# A minibinder against a fungal HAD family hydrolase

The starting design is a 71-residue minibinder that lays its first strand alongside a strand of its target, a HAD family hydrolase from Hypocreales. The structures here are modelled, and every effect on binding is a prediction drawn from them, not a measurement.

Target sequence: MEPTRTKVIYFDLDGTLFDHDHSLRQAISAIHKKYSAPTEKTIEGNKADTRKIHLIFRSLGLPKPSLDEVQQVRDAYRALYRANRRPTAGSVETLVRLRERGYRIGIITNGQIQGQTEKAKAIGILHLTDRIITSEEAGHRKPDRRIFQYAIEQLGTNP

Starting binder: MKPYLVYVEKKGKNKAEVFVIDKNGNVIKEEEIEFDPDEDREREVEYGKNRVVVLYFPKNGVVFAAFVEEE

In silico complex, binder last:
Amino acid sequence: MEPTRTKVIYFDLDGTLFDHDHSLRQAISAIHKKYSAPTEKTIEGNKADTRKIHLIFRSLGLPKPSLDEVQQVRDAYRALYRANRRPTAGSVETLVRLRERGYRIGIITNGQIQGQTEKAKAIGILHLTDRIITSEEAGHRKPDRRIFQYAIEQLGTNP
Amino acid sequence: MKPYLVYVEKKGKNKAEVFVIDKNGNVIKEEEIEFDPDEDREREVEYGKNRVVVLYFPKNGVVFAAFVEEE
Repeated sequence: MEPTRTKVIYFDLDGTLFDHDHSLRQAISAIHKKYSAPTEKTIEGNKADTRKIHLIFRSLGLPKPSLDEVQQVRDAYRALYRANRRPTAGSVETLVRLRERGYRIGIITNGQIQGQTEKAKAIGILHLTDRIITSEEAGHRKPDRRIFQYAIEQLGTNP
Repeated sequence: MKPYLVYVEKKGKNKAEVFVIDKNGNVIKEEEIEFDPDEDREREVEYGKNRVVVLYFPKNGVVFAAFVEEE
């Protein structure tokens, strides 16, 4: 007799369960306050690269930053981004409700195994998650169908 | 093409996309769901003889879906 299949739901992580925009805004806002920038000026994107740092200095009327200054801002930005990780509103409660209904929870995410696992842990959803499938593990990125095929194969090999 | 996997992405404060995926990894249906963040909701999306149950728990906006096998 074949075993009955468990109900499984997969979610995206960044922007779905993990509040990426909050972490980004907190890190940028703190940099703007440090350099006396108005908080309404926003730096678009998910990284504090060299070009964005030069734009901040220019908008504040500061001299072009040195390589050391660029690195220091970069390190501070990344530290602030990580310190302000949180789940999207309602995501933790949703995962709890789903598990109570007998669903198993998975994540399919473009990213690296360690980094995405750390995000899930930091926002308190790792223990609510039965499987995280990263593009690093699968060798394919969303929206390539092969990451979804990989996820399905992992279910078939799950005793 | 028979539904096998449901995958969900949030696309804004009150919107999500639901992807119904077959056993080969092909997206066979894609539906955008708009919801009221103050209501819990359940709705069904039919695909052939299959039923896909979509559940909202939208106190500030996480949306998910469940796969329900053929009746």

The backbone of binder Val6 and Val8 hydrogen-bonds to the target strand at Tyr10 and Asp12. Between them, binder Tyr7 reaches into a pocket lined by target Tyr10, Phe11, Asp12, Ile108, Lys142 and Phe148. Binder Tyr4, Leu5 and Ile21 lean on the target helix carrying Phe148 and Ile152, while binder strands 5 and 6 meet the target helix carrying Thr94, Arg97 and Arg101. Mutations always refer to the binder, and each mutant is built on the current lead, initially this design.

## Strand 1 and the central pocket

What Tyr4Phe/Leu5Ile/Tyr7Val/Ala66Met produces is weaker predicted binding. The mutant cannot be placed reliably, so its contacts are unknown. Valine probably fills too little of the pocket that held binder Tyr7, although the other mutations also alter contact residues.

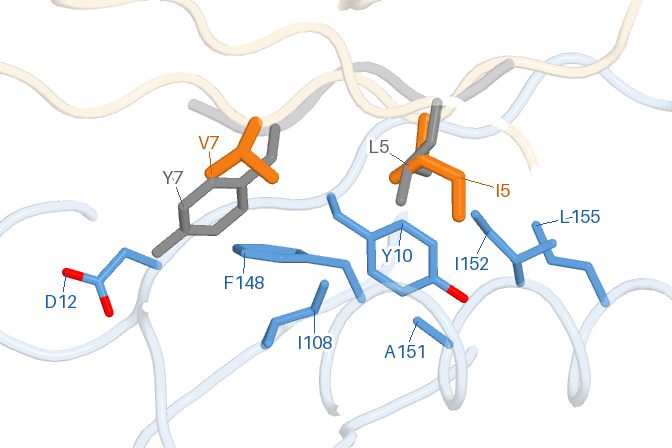
Tyr7Val and Leu5Ile overlaid on the earlier pose near target Tyr10, Phe148 and Ile152, with old side chains gray, new ones orange and target residues blue. Here and below, any dashes link polar atoms that lie close in one sampled model; only those that persist from model to model count as bonds in the text.

Assuming the binder acquires Tyr4Trp/Glu9Asp/Lys10Leu/Asp22Glu, the complex is expected to be less stable. Again no dependable pose emerges. Binder Tyr4, Glu9 and Lys10 rest on target Ile152, Asp12 and Thr16 respectively, so both ends of the paired strand may be disturbed.

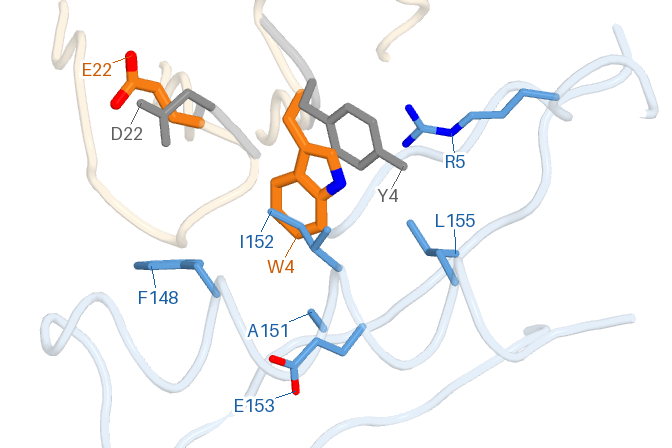
Tyr4Trp and Asp22Glu superposed on the earlier pose, near target Phe148, Ile152 and Leu155.

Grafting Tyr7Phe/Val8Ile/Val62Leu/Phe67Glu onto the starting design improves its predicted grip, and this mutant becomes the current lead. Binder Phe7 keeps the tyrosine's pocket neighbours but gives up the hydrogen bond to target Lys142. Binder Ile8 preserves the strand pairing and adds contact with target Ile9, while binder Leu62 reaches target Thr94. Binder position 67 stays peripheral. Fuller nonpolar packing plausibly explains the gain, though no single mutation can claim it.

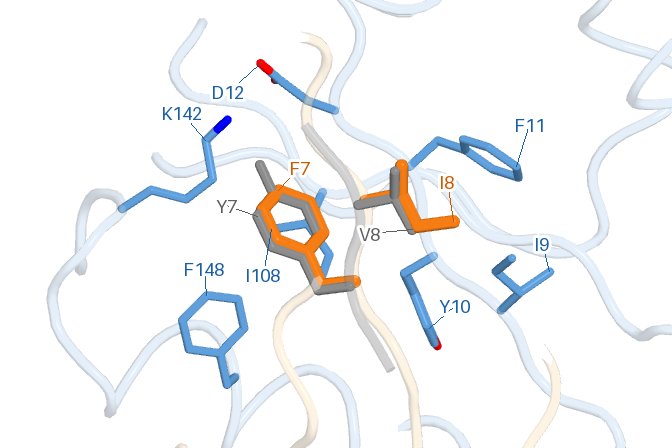
Tyr7Phe and Val8Ile among target Ile9, Tyr10, Phe11, Lys142 and Phe148.

Applied to this binder, Glu9Lys is predicted to be roughly neutral, and it is not kept. Lysine still lies against target Asp12 and removes a close pairing of like charges. Elsewhere, binder Val63 gains target Thr94 while binder Phe64 loses target Phe11. Either the repulsion costs little or the rearrangement offsets its relief.

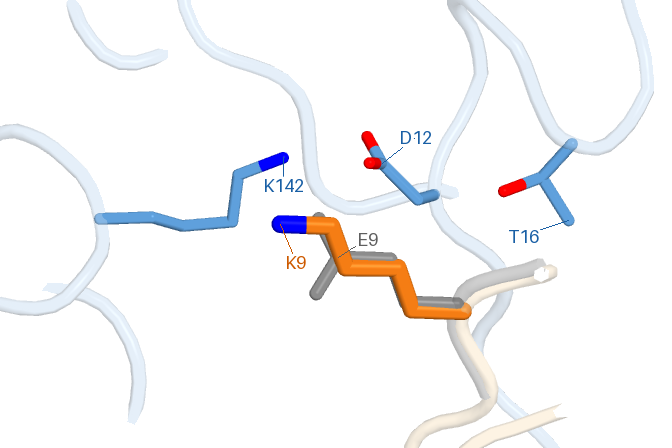
Glu9Lys beside target Asp12, Thr16 and Lys142.

## The paired strand and its flanks

Relative to the current lead, Asn60Tyr/Ala65Trp/Val68His makes the computed interaction weaker. The original residues have little or no steady contact at this stage, yet the mutant has no reliable placement. Three larger rings may crowd the interface or strain the binder's fold.

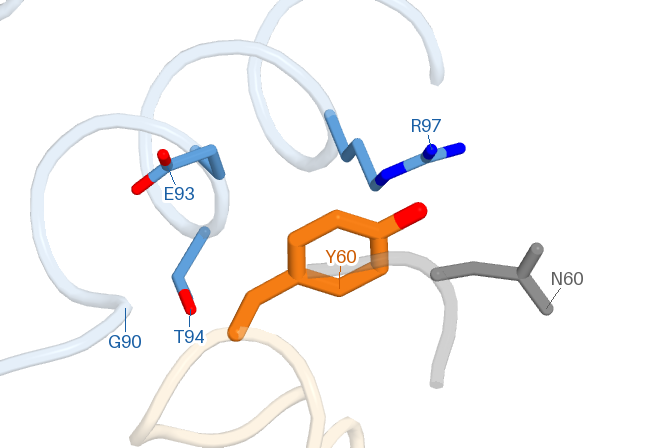
Asn60Tyr laid onto the earlier pose, near target Gly90, Glu93, Thr94 and Arg97.

With Val6Ser/Phe7Gln/Glu67Lys, predicted binding worsens, and the pose is uncertain. Glutamine puts a polar amide where a ring filled the pocket, and serine favors strand geometry less than the valine paired with target Tyr10. Either could undermine the centre of the interface.

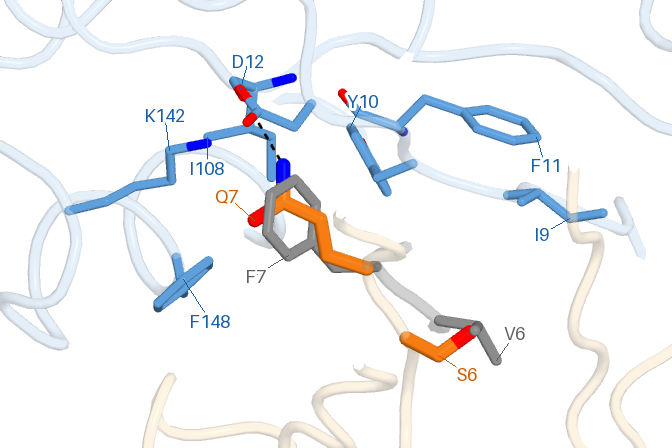
Phe7Gln and Val6Ser with target Tyr10, Phe11, Ile108 and Phe148.

What Tyr4Glu/Asn50Gly/Gly61Glu produces is tighter modelled binding, and all three are carried forward. Binder Glu4 touches target Ile152 as the tyrosine did, binder Glu61 only grazes target Ala89, and binder Gly50 makes no lasting contact. The benefit may be indirect: binder Val6 adds backbone pairing with target Val8, binder Leu5 rests on that same residue, and binder Ile21 reaches target Ile152.

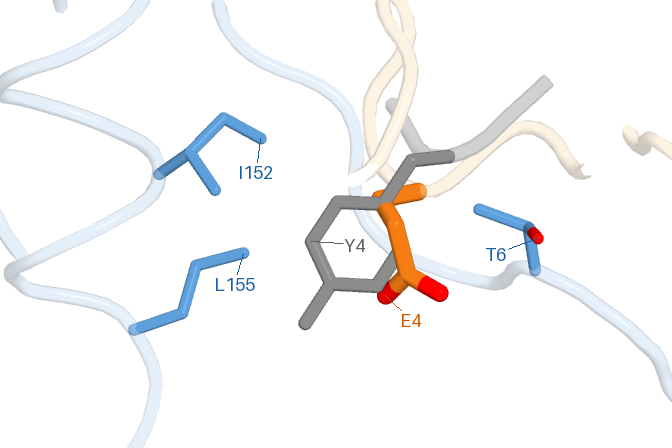
Tyr4Glu near target Thr6, Ile152 and Leu155.

Assuming the binder acquires Phe19Tyr/Pro58Ala/Val63Pro/Glu69Val, the complex is predicted to be far more stable, making this the current lead. Binder Tyr19 meets target Phe148, which the phenylalanine did not steadily do. The other new residues only brush the target, but exchanging prolines probably reshapes the turn between binder strands 5 and 6. Binder Leu62 gains target Phe11, and binder Phe64 gains target Arg97 and Arg101, while binder Phe57 releases target Arg97.

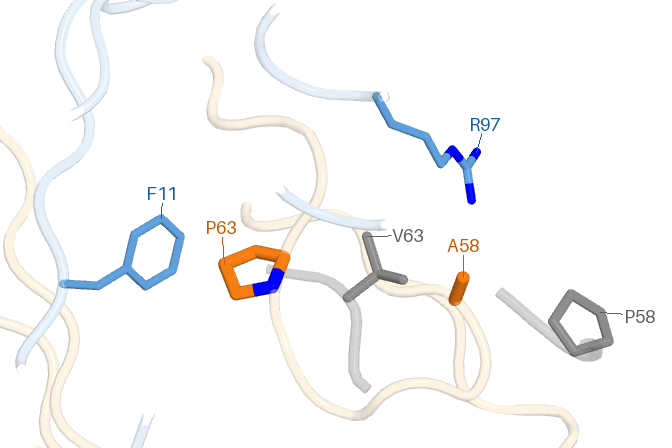
Val63Pro and Pro58Ala near target Phe11 and Arg97, with the old binder laid onto the new pose.

## The loop between strands 5 and 6

Applied to this binder, Phe7Tyr/Leu62Pro/Pro63Val/Ala65Ser is predicted to be detrimental. Binder Tyr7 regains its hydrogen bond to target Lys142, but the pose shifts. Binder Pro62 loses the leucine's hold on target Phe11 and Thr94, binder Ser65 leaves target Tyr103, and binder Phe64 comes off both arginines. The lost packing seems to outweigh anything the hydroxyl offers.

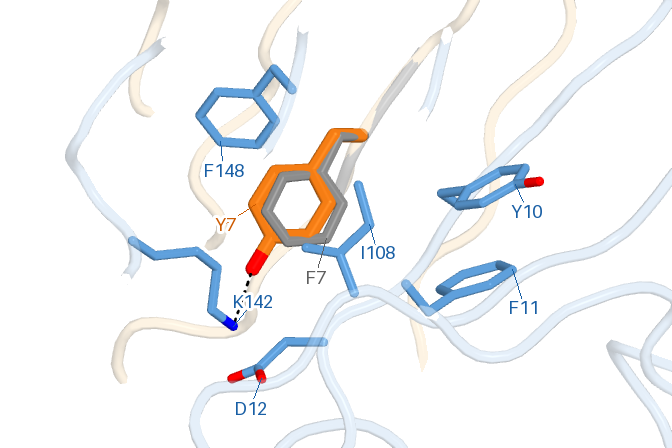
Phe7Tyr among target Tyr10, Asp12, Lys142 and Phe148.

Relative to the current lead, Val27Ile/Asp38Glu/Leu62Ile/Ala65Gly makes the modelled interaction weaker. Both isoleucines keep their predecessors' contacts, and new ones appear, including binder Pro3 on target Leu155. However, binder Gly65 now only skims target Tyr103, binder Tyr19 leaves target Phe148, and binder Glu9 loses the salt bridge it has by now formed with target Lys142. Those losses apparently matter more.

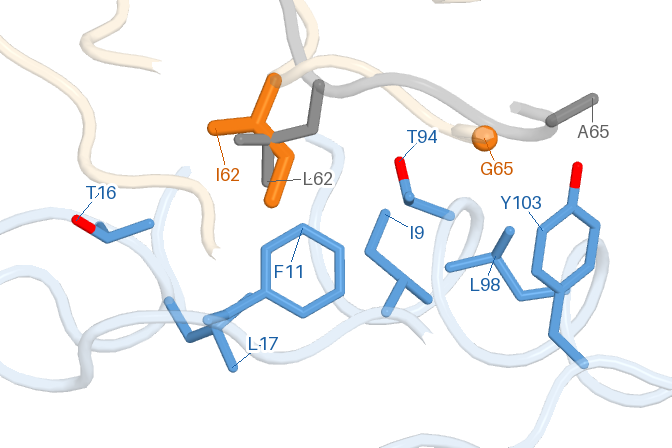
Leu62Ile and Ala65Gly near target Phe11, Thr16, Thr94 and Tyr103.

With Val6Lys/Asn60Leu/Phe64Asp/Glu70Val, predicted binding worsens sharply, leaving no trustworthy pose. Leucine cannot reproduce the hydrogen bond that binder Asn60 now makes to target Thr94, and lysine brings a charge into the paired strand. Aspartate might seem suited to target Arg97 and Arg101, but it lacks the broad face that binder Phe64 lays against them. Any of these could contribute.

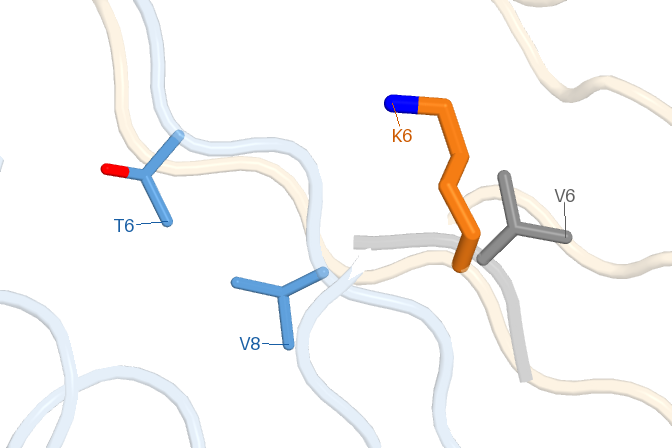
Val6Lys beside target Thr6 and Val8.

What Phe7Tyr/Glu9His/Asn60Leu/Val68Tyr produces is far weaker computed binding. Binder Tyr7 and His9 hydrogen-bond to target Lys142 and Asp12 respectively, but the salt bridge goes, as does the loop's bond to target Thr94. Backbone pairing also fails between binder position 68 and target Thr4, and between binder Val6 and target Val8. The new side-chain bonds appear to be poor compensation for frayed strands.

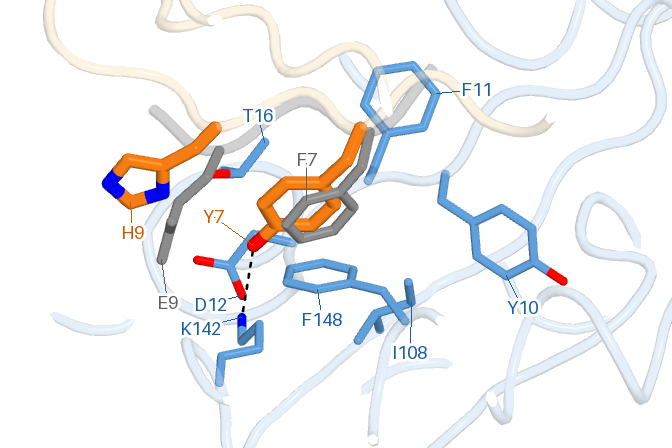
Phe7Tyr and Glu9His with target Asp12, Lys142 and Phe148.

## The outer surface and strand 6

Assuming the binder acquires Arg41Ser, the complex is expected to be more stable, and this mutant becomes the current lead. Neither side chain, on binder strand 4, steadily touches the target, and the only contact change is looser packing of binder Ala65 against target Tyr103. The contacts do not explain this gain.

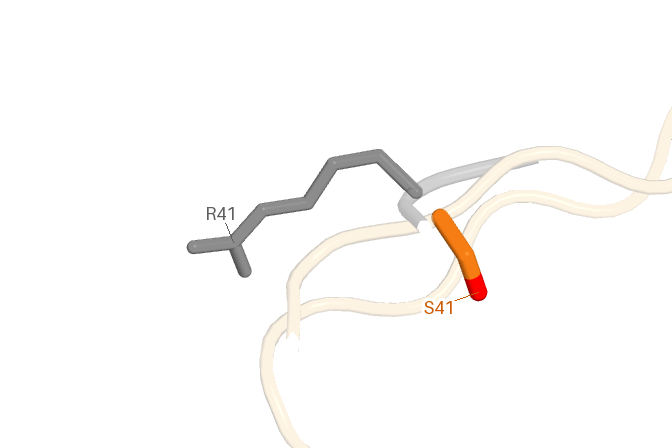
Arg41Ser, with no target residue close enough to draw.

Grafting Glu4Phe/Asn60Gln/Ala66Arg/Glu70Tyr onto the current lead greatly loosens its predicted grip. The new rings add contacts with target Leu155 and Arg5. But binder Gln60, a methylene longer than asparagine, trades hydrogen bonds to target Gly90 and Thr94 for bonding to target Glu93. Binder Arg66 loses the alanine's contact with target Ile9 and sits near the like-charged target Arg101. Pairing with target Val8 also disappears, so several causes are plausible.

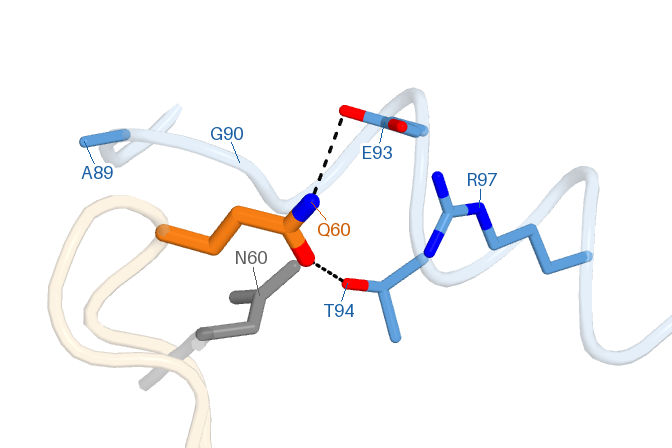
Asn60Gln near target Gly90, Glu93 and Thr94.

## The pocket rim and neighbouring helices

Applied to this binder, Ile8Met/Glu9Leu/Tyr19Phe/Val27Glu is predicted to be strongly detrimental. Binder Met8 and Phe19 retain the earlier contacts, which points suspicion at the other two. Binder Leu9 cannot form the salt bridge with target Lys142, and binder Glu27 abandons the valine's nonpolar contact with target Phe148.

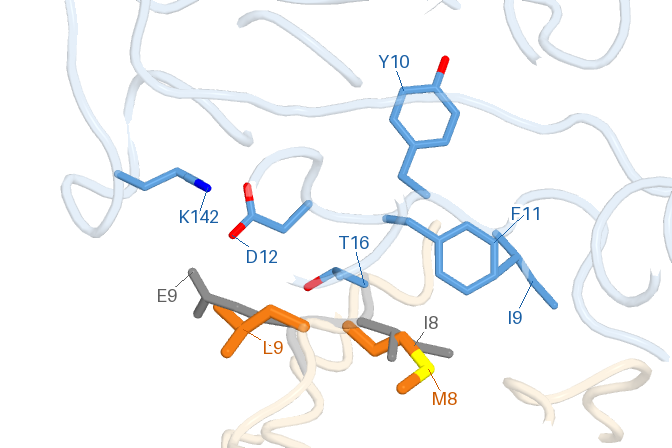
Ile8Met and Glu9Leu alongside target Phe11, Asp12 and Lys142.

Relative to the current lead, Ala65Ile makes the computed interaction far weaker. Alanine lightly touches target Leu98, Arg101 and Tyr103, whereas isoleucine presses on that arginine. Meanwhile binder Leu5 and Val6 lose target Val8, and binder Tyr19 loses target Phe148. This lone mutation suggests that bulk here acts as a wedge, levering other parts of the binder away.

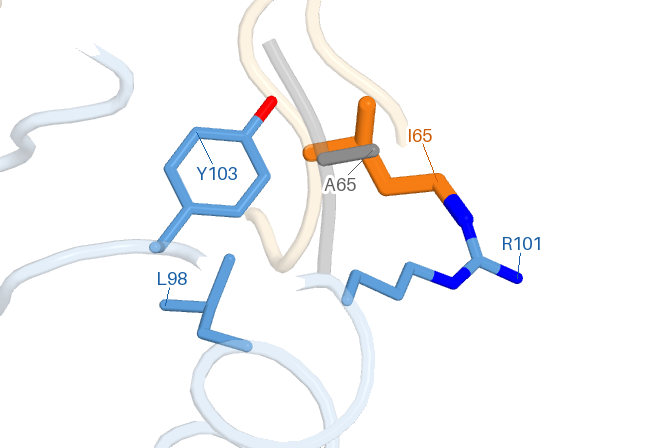
Ala65Ile facing target Leu98, Arg101 and Tyr103.

With Phe7Tyr/Glu9Lys/Tyr19Phe/Glu61Gly, modelled binding worsens greatly. Binder Tyr7 bonds to target Lys142, and binder Asp40 pairs with target Arg97. However, binder Phe19, Ile21 and Asn26 lose target Phe148, Ile152 and Arg145 respectively, suggesting a poorer hold along that helix. Glu9Lys, roughly neutral earlier, now removes a salt bridge to target Lys142 that the earlier lead lacked.

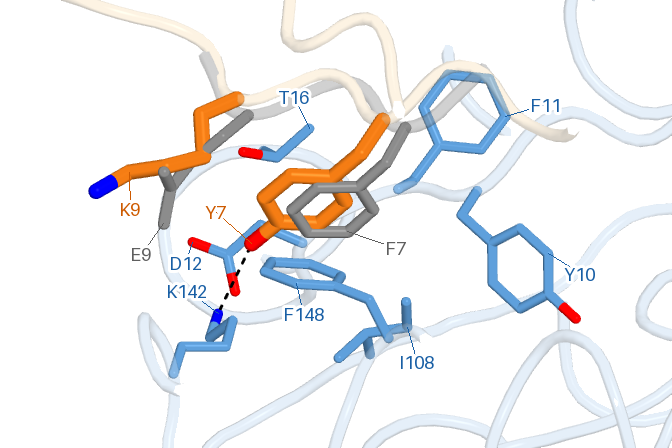
Phe7Tyr and Glu9Lys among target Asp12, Lys142 and Phe148.

What Glu4Thr/Phe7His/Ala58Asp/Glu67Lys produces is much weaker predicted binding. Binder Thr4 keeps target Ile152, and binder Asp58 gains a salt bridge with target Arg97. Binder His7 hydrogen-bonds to target Lys142 and the backbone of target Tyr10, but no longer nestles against that tyrosine. Binder Lys67 loses target Pro3 and Arg5, perhaps repelled by the arginine. Once more, added polar bonds do not seem to repay lost packing.

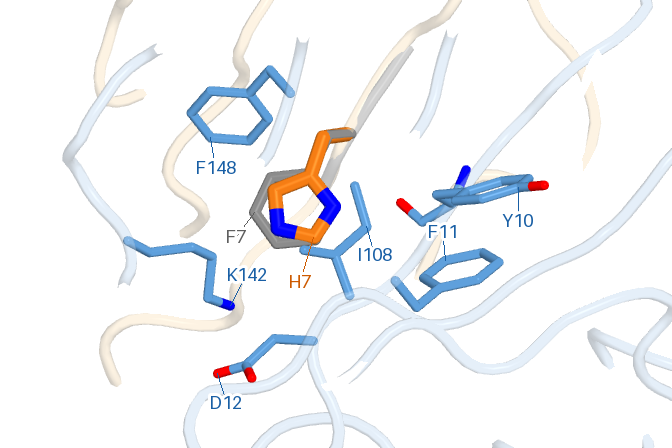
Phe7His surrounded by target Tyr10, Phe11, Ile108, Lys142 and Phe148.

## The interface as a whole

The best design is the lead established by Arg41Ser, predicted to bind far better than the start. It carries Tyr4Glu/Tyr7Phe/Val8Ile/Phe19Tyr/Arg41Ser/Asn50Gly/Pro58Ala/Gly61Glu/Val62Leu/Val63Pro/Phe67Glu/Glu69Val. In its confidently modelled interface, binder strand 1 pairs with target Val8, Tyr10 and Asp12, and binder strand 6 with target Thr4 and Thr6.

Final binder: MKPELVFIEKKGKNKAEVYVIDKNGNVIKEEEIEFDPDEDSEREVEYGKGRVVVLYFAKNELPFAAEVVEE

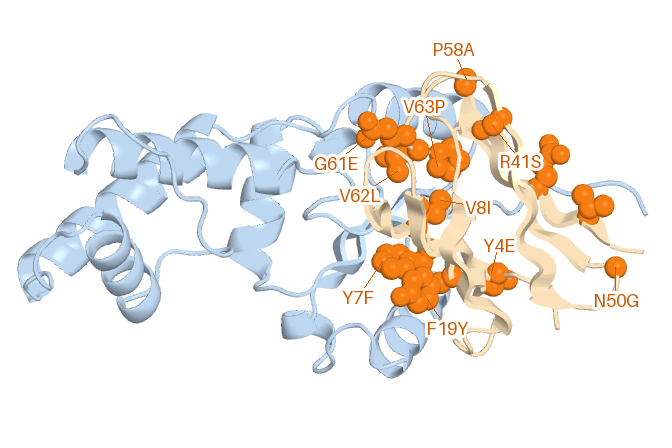
The whole final complex, with the target pale blue, the binder pale orange and side chains that differ from the start as orange spheres.

The predictions favor a binder that preserves this backbone pairing and surrounds it with well-fitted nonpolar side chains. That means strand-forming residues such as valine and isoleucine at binder positions 6 and 8, phenylalanine at 7 for the pocket, and binder Tyr19, Ile21 and Val27 around target Phe148. Against the other helix, they favor binder Leu62 and Phe64 flanking a proline. The preferred polar partners are binder Glu9 for target Lys142 and binder Asn60 for target Gly90 and Thr94.

Most of these preferences are inferred from grouped mutations; the clearest isolated warning is against enlarging binder Ala65 to isoleucine. The predictions also disfavor small or polar residues at binder position 7, positive charge at binder positions 66 and 67, and new side-chain contacts bought at the expense of strand pairing.